# Substitutions in a minibinder against a reactive intermediate/imine deaminase

The target is a reactive intermediate/imine deaminase from Pseudomonadota, or possibly one domain of it. The site centres on the end of a helix and the loop that follows.

Target sequence: MTKQAIQTKAAPQAIGTYSQAIKTGDTVYLSGQIPLVPGSGELVAGDMRAQIARVFENLRAVATAAGGGLNDVVKLNVFLTDLGHFPLVNEVMAEYFGQPYPARAAVGVAALPKGAAVEMDAVLVLPKIRPKKKTKSKRKAKRRRR

Starting minibinder, 86 residues: SEVERALRIILEALREFLRRARATGRFPGFVIEEAEEIAERIYEALEGDEEIMEEVYEEVMEELRQMPGLFVKEFERILEEVRRRQ

The two are predicted to dock like this:
């Protein structure tokens, strides 16, 4: 079983000795994400809700690059410098994840990189056969030429 | 037909969802994009024959069930409202 590094510019670039994700077989291990803006690498401005949403957007981008999506997440680990924000994580998760929701752990930590208030990592399991996706652009272009 | 009626109801509900979602800003951009794409596919399918409408109906129903939990909850409420007006 070999490991394949996953990389995308749609998520913050890996700036150290790690990959954004590693795929082995059908399983994808996502590196922890803090609320950095892709490109700039700065922590997103805004309240805790905006930071949690940024983390989910970063995880979504890496999951997409791996050939999946957030609905393929089977385990989500949540790290907070203040566990008082855990209920807000629940609220934002409903904006990003379909049911069934992933298995989850949440823990309080003393500190996170770059002074972040939240970090999450995830494990995905990709389906062996993905359902047929819609074909939108080709049909629209063909109809419009008529 | 029954599938045509179902698609029209779904389309109306999606357009109402989008109107509310844009007004409130409660949903991530990718949810808005998915709802818009589904609505467009339904609109186009309604110009096609029964076979196209049946295929799109099955695809759309599965895609809608896979949407984030907050979307599914809000969409089901809107869908019930639309059905009651029929």
């Amino acid at each position: 079983m070999t490991k394949q590094a996953i990389q995308t510019k749609a998520a913050p670039q890996a700036i150290g000795t790690y990959s954004q994700a590693i795929k082995t077989g059908d399983t994808v291990y996502l590196s922890g994400q803090i609320p950095l803006v892709p490109g700039s690498g700065e922590l997103v401005a805004g309240d805790m809700r905006a930071q949690i949403a940024r983390v989910f957007e970063n995880l979504r981008a890496v999951a997409t690059a791996a050939g999946g999506g957030l609905n393929d997440v089977v385990k989500l680990n949540v790290f907070l410098t203040d566990l008082g924000h855990f209920p807000l994580v629940n609220e934002v998760m409903a904006e990003y994840f379909g049911q069934p929701y992933p298995a989850r752990a949440a823990v309080g930590v003393a500190a996170l990189p770059k002074g972040a208030a939240v970090e999450m990592d995830a494990v995905l399991v990709l389906p062996k056969i993905r359902p047929k996706k819609k074909t939108k652009s080709k049909r629209k272009a063909k109809r419009r030429r008529r | 037909s029954e599938v045509e009626r179902a698609l029209r109801i779904i389309l109306e509900a999606l357009r109402e969802f989008l109107r509310r979602a844009r007004a409130t800003g409660r949903f991530p951009g990718f949810v808005i994009e998915e709802a818009e794409e589904i609505a467009e596919r339904i609109y186009e399918a309604l110009e096609g024959d029964e076979e196209i409408m049946e295929e799109v109906y099955e695809e759309v129903m599965e895609e809608l069930r896979q949407m984030p939990g907050l979307f599914v909850k809000e969409f089901e409420r809107i869908l019930e409202e639309v059905r009651r007006r029929q």

The starting binder lies against target residues Ala94 to Phe97 and also reaches Arg60, Asn71 and Lys134. All structures and binding outcomes here are computer predictions, not measurements. Each design makes substitutions in the template, the best binder so far.

## Arg41 to Trp

Q: Arg41, in the binder's second helix, rests against target Lys134. If it becomes Trp, which way does binding move?

A: Probably nowhere. The pose shifts and Trp only grazes target Lys136, suggesting that the Lys134 contact contributes little. Arg stays.

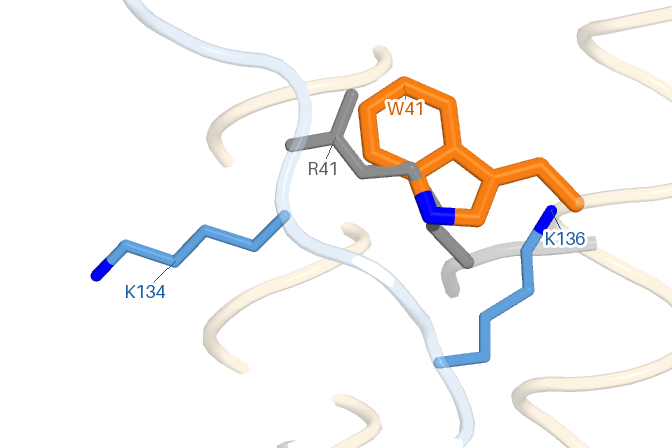
Arg41 to Trp near target Lys134 and Lys136, with the old side chain gray, the new one orange and target residues blue. Here and below, any dashes link polar atoms that lie close in one sampled model; the text goes by what most predictions agree on, which may be fewer bonds.

## Phe30 to Lys, Met67 to Asn

Q: Second-helix Phe30 packs against target Arg60 and Tyr96, while loop residue Met67 brushes target Gly98. With Lys and Asn in their places, would binding suffer?

A: Yes, predicted binding suffers badly, and no reliable pose emerges. Trading an aromatic ring for a positive charge beside Arg60 could be costly, but either substitution may be responsible. Neither is kept.

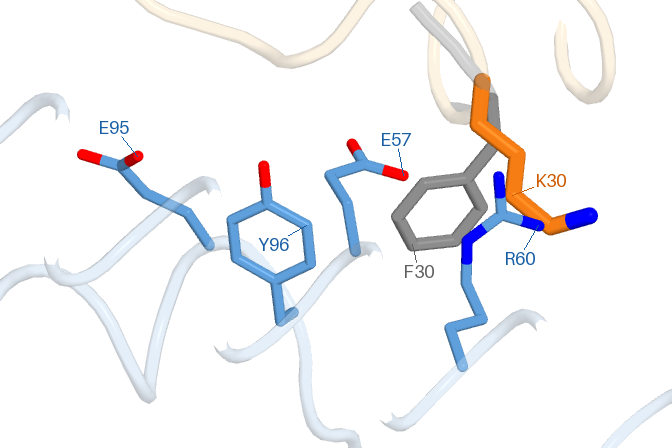
Phe30 to Lys, overlaid on the template's pose, near target Glu57, Arg60, Glu95 and Tyr96.

## Pro28 to Arg

Q: Pro28, in a binder loop, lies against target Glu95 and Tyr96. With Arg here, how well does the design bind?

A: Better, the prediction says. In a shifted pose, Arg preserves the packing, forms a salt bridge with Glu95 and hydrogen-bonds to Tyr96. Its long, charged side chain likely satisfies polar groups that proline cannot. This becomes the template.

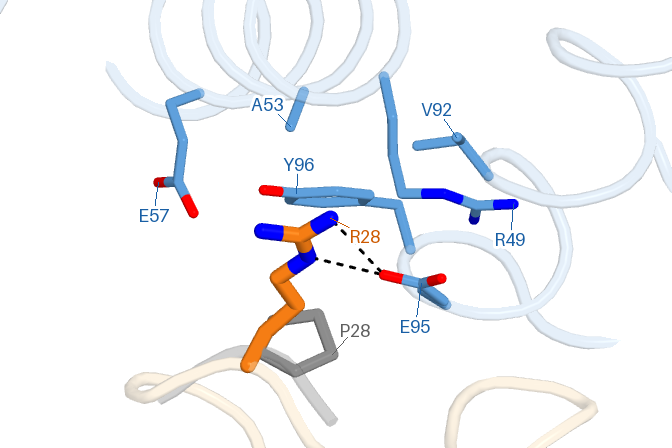
Pro28 to Arg among target Glu57, Val92, Glu95 and Tyr96.

## Glu37 to Asp

Q: Glu37, in the second helix, has no lasting target contact. Gain, loss or no change from Asp?

A: No predicted change. Asp keeps the charge and likewise finds no steady partner, so the template stands.

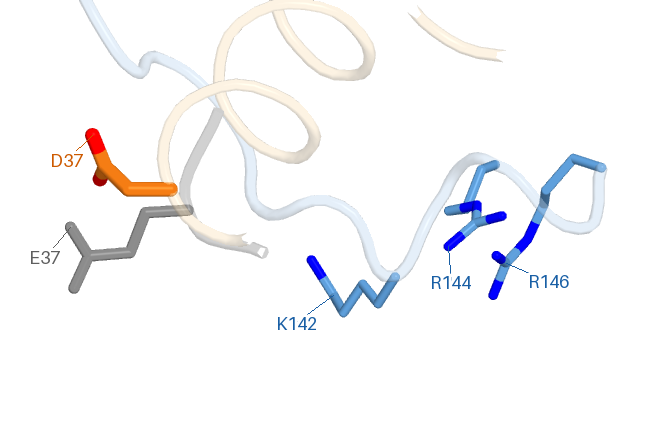
Glu37 to Asp near target Lys142, Arg144 and Arg146.

## Glu55 to Asn

Q: Third-helix Glu55 just reaches target Thr135. Suppose the template acquires Asn here: where does binding go?

A: It most likely stays flat. The faint contact disappears, apparently at little cost. Glu is retained.

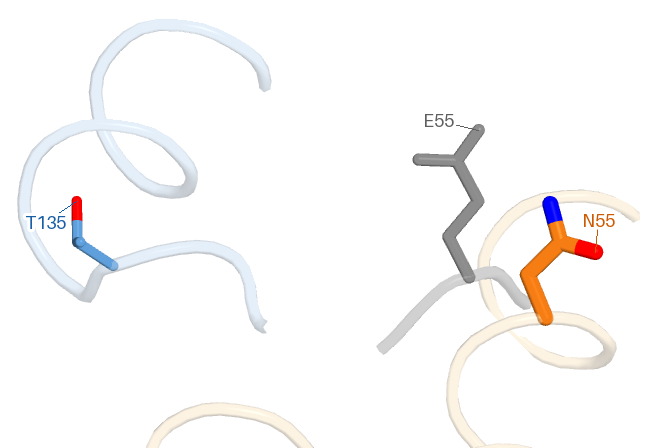
Glu55 to Asn beside target Thr135.

## Gln66 to Leu

Q: Gln66, in the third helix, hydrogen-bonds through its backbone to target Asn71. Would Leu harm binding?

A: No, it is expected to hold steady. The bond survives, as it needs no side-chain atoms. Gln remains in the template.

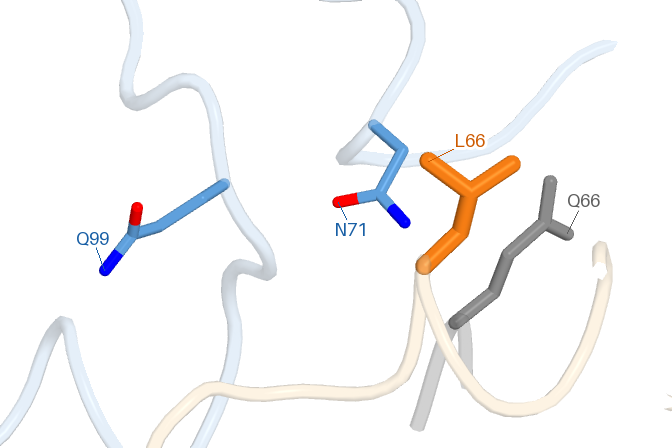
Gln66 to Leu near target Asn71 and Gln99.

## Glu59 to Tyr

Q: Third-helix Glu59 lightly touches target Lys132 and Thr135. How well does the binder do with Tyr instead?

A: Probably less well. Tyr makes no steady contact and is dropped. Losing a negative charge near a lysine-rich stretch may matter, though such faint contacts hardly explain the result.

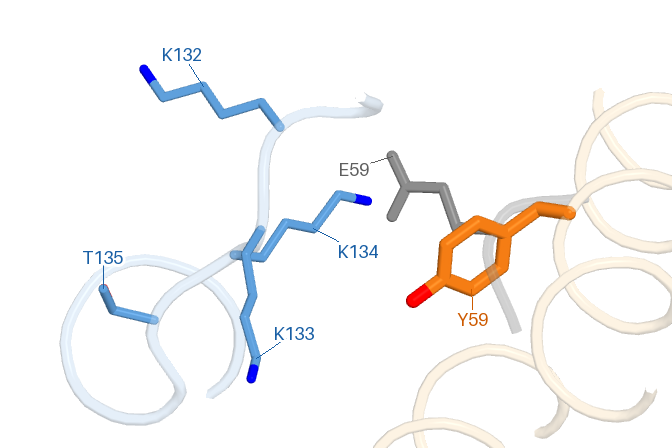
Glu59 to Tyr beside target Lys132 through Thr135.

## Glu33 to Asp

Q: Glu33, in the second helix, makes no persistent contact with the target. Does Asp bring a gain, a loss or no change?

A: No change is predicted. The shorter acid also stays out of steady contact, and the template keeps Glu.

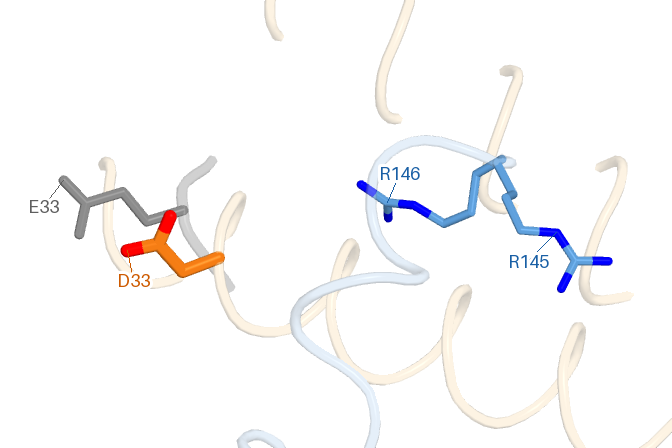
Glu33 to Asp near target Arg145 and Arg146.

## Glu40 to Trp, Glu59 to Phe

Q: Second-helix Glu40 grazes target Arg144, and Glu59 skims target Lys132 and Thr135. If they become Trp and Phe, which way does binding move?

A: Downward, most likely. Trp settles against target Lys140, while Phe has no steady partner. Removing acids near the target's basic tail may hurt, echoing Tyr59, but the substitutions' separate effects are unknown. Both are discarded.

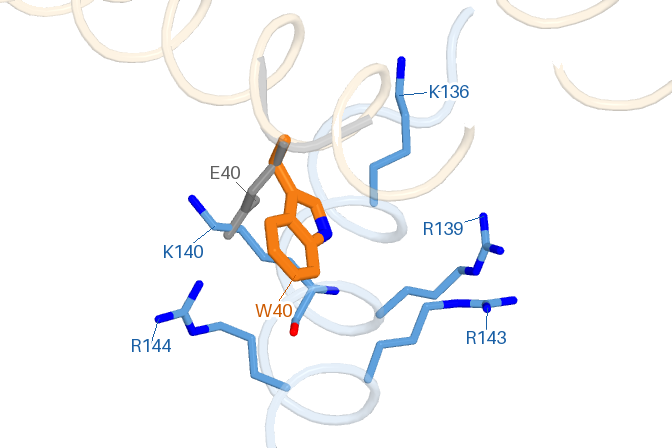
Glu40 to Trp near target Arg139, Lys140 and Arg144, with the old binder overlaid on the new pose.

## Phe30 to Tyr

Q: Phe30 sits against target Arg60 and Tyr96. Would binding suffer with Tyr?

A: Yes, severely in the prediction, which yields no trustworthy pose. Tyr adds only a hydroxyl, so this spot may lack room or a partner for a polar tip, which would also fit the Lys30 design. Phe stays.

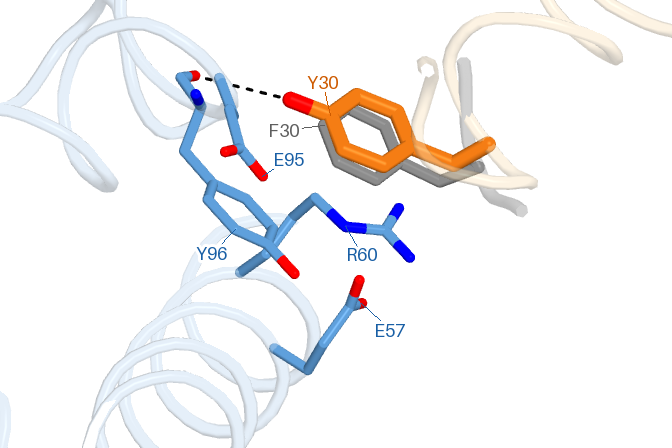
Phe30 to Tyr near target Glu57, Arg60, Glu95 and Tyr96.

## Gln66 to Arg, Leu70 to Thr

Q: The backbone of Gln66 bonds to target Asn71, and that of fourth-helix Leu70 to the backbone of target Ala94. With Arg and Thr respectively, how well does the design bind?

A: Probably better than before. The pose shifts and the backbone bonds persist. Arg's side chain now hydrogen-bonds to Asn71's backbone, while Thr's bonds to Ala94's backbone and packs against Ala94 and Glu95. Satisfying exposed backbone groups plausibly helps, though neither substitution can be credited alone. Both enter the template.

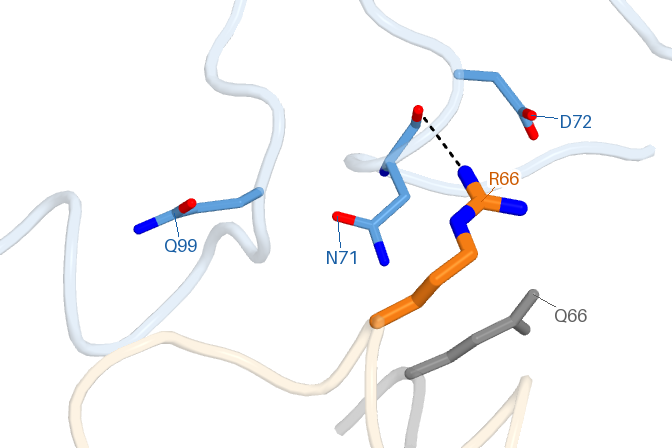
Gln66 to Arg near target Asn71, Asp72 and Gln99.

## Pro68 to Gly

Q: Pro68, in the loop before the fourth helix, nestles against target Glu95 and Tyr96. Gain, loss or no change from Gly?

A: A large predicted loss, with no dependable pose. Gly removes the packing ring and may loosen the loop that positions neighbouring backbone bonds. Pro is retained.

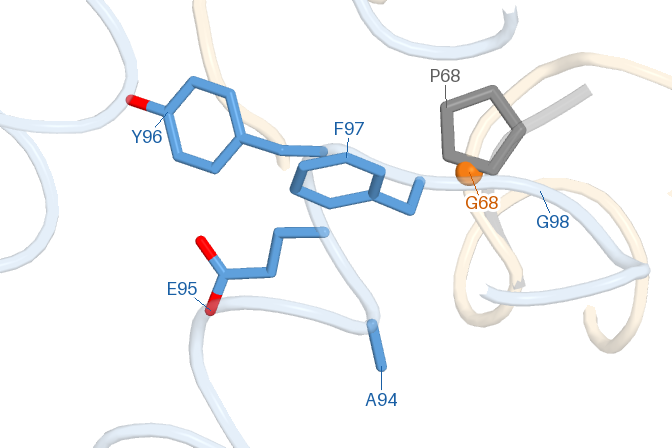
Pro68 to Gly beside target Ala94 through Gly98.

## Glu44 to Gly, Pro68 to Glu

Q: Second-helix Glu44 has no steady target contact, whereas Pro68 meets target Glu95 and Tyr96. With Gly at 44 and Glu at 68, where does binding head?

A: Sharply downward, most likely, and the model cannot place the binder with confidence. Losing proline is the likelier cause, given Gly68, although glycine may also weaken the helix. The template stands.

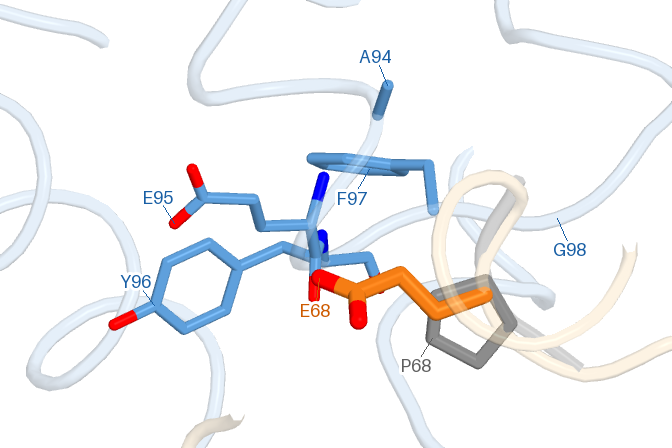
Pro68 to Glu, overlaid on the template's pose, beside target Ala94 through Gly98.

## Arg66 to Leu, Pro68 to Met

Q: Arg66 hydrogen-bonds to target Asn71, and Pro68 rests on target Glu95 and Tyr96. Would Leu and Met, respectively, harm binding?

A: Yes, predicted binding drops steeply and the pose is uncertain. Leu66 is tolerated in an earlier template, so suspicion falls on position 68, where even a hydrophobic chain seems unable to replace the rigid ring. Losing Arg may contribute too. Neither substitution is kept.

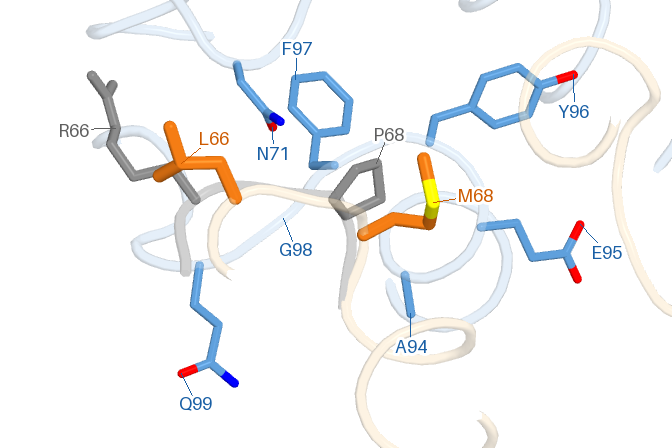
Arg66 to Leu and Pro68 to Met near target Asn71, Glu95 and Tyr96.

## Gly69 to Thr

Q: Gly69, at the start of the fourth helix, makes backbone-to-backbone hydrogen bonds with target Ala94 and Phe97. How well does the design bind with Thr?

A: It is predicted to bind better. In a shifted pose, Thr keeps those bonds, packs against Ala94 and hydrogen-bonds to target Tyr101. A compact side chain with a hydroxyl appears to suit space that Gly leaves empty. This is the new template.

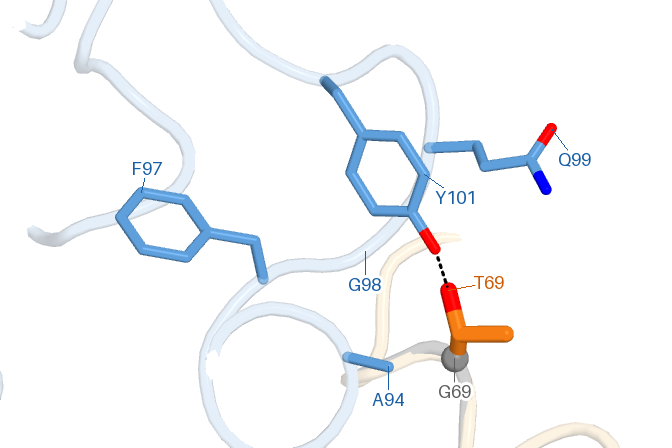
Gly69 to Thr among target Ala94, Phe97 and Tyr101.

## Thr69 to Leu

Q: Thr69 bonds to target Ala94, Phe97 and Tyr101, and packs against Ala94. Gain, loss or no change from Leu?

A: A predicted loss. The pose shifts, and the backbone bonds and packing remain, but the Tyr101 bond vanishes. That points to the hydroxyl's value, though Leu's bulk may also matter. Thr stays.

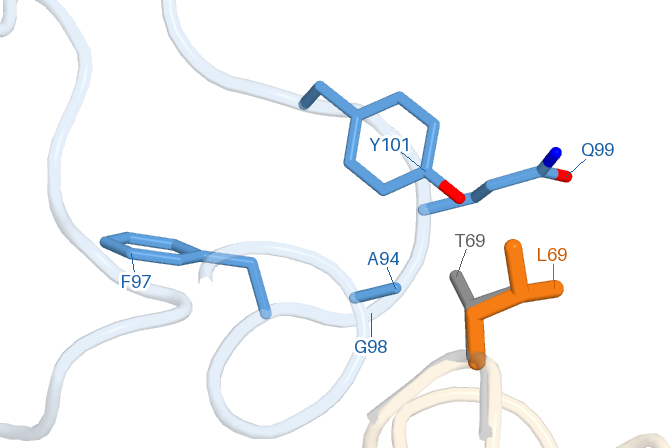
Thr69 to Leu among target Ala94, Phe97 and Tyr101.

## Ile52 to Val, Arg83 to Ala

Q: Neither third-helix Ile52 nor fourth-helix Arg83 steadily touches the target. If they become Val and Ala, which way does binding move?

A: Probably nowhere. The pose shifts, but both positions stay out of steady contact. The template is unchanged.

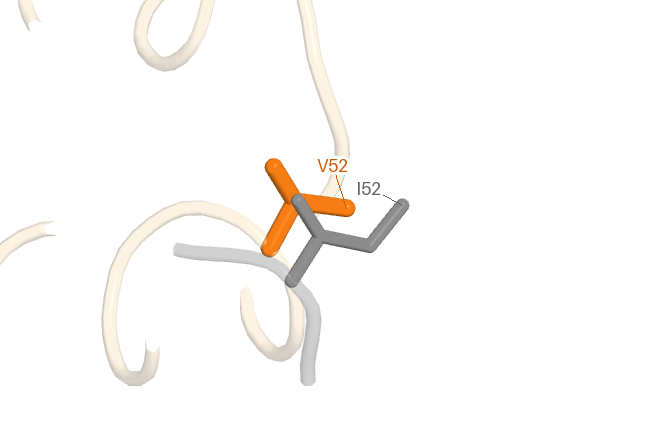
Ile52 to Val, with no target residue close enough to draw.

## What this target wants

The best design carries Pro28 to Arg, Gln66 to Arg, Gly69 to Thr and Leu70 to Thr. It is predicted to bind far better than the starting binder, with a confidently modelled interface.

Final sequence: SEVERALRIILEALREFLRRARATGRFRGFVIEEAEEIAERIYEALEGDEEIMEEVYEEVMEELRRMPTTFVKEFERILEEVRRRQ

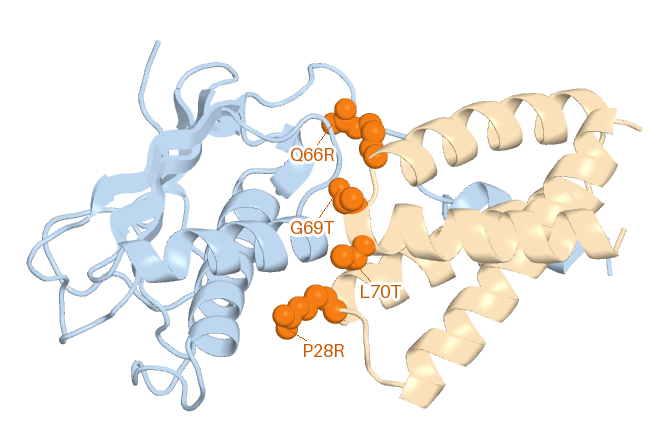
The final complex, with the target pale blue, the binder pale orange and side chains that differ from the start as orange spheres.

The predictions favor a nonpolar core of binder Phe30, against target Arg60 and Tyr96, and binder Pro68, against target Glu95 and Tyr96. Around it they favor side chains that both pack and hydrogen-bond: Arg28 for target Glu95 and Tyr96, and Thr69 for target Tyr101, with its backbone still bonded to Ala94 and Phe97. Binder Arg66 and Thr70, supported only as a pair, engage the backbone of target Asn71 and Ala94.

The predictions argue against replacing binder Pro68, adding a polar tip at position 30, putting Leu at 69 or swapping Glu59 for an aromatic residue. The substitutions tried at binder positions 33, 37, 41, 52, 55 and 83 make little computed difference, so the most promising chemistry is a close fit around target Ala94 to Tyr101.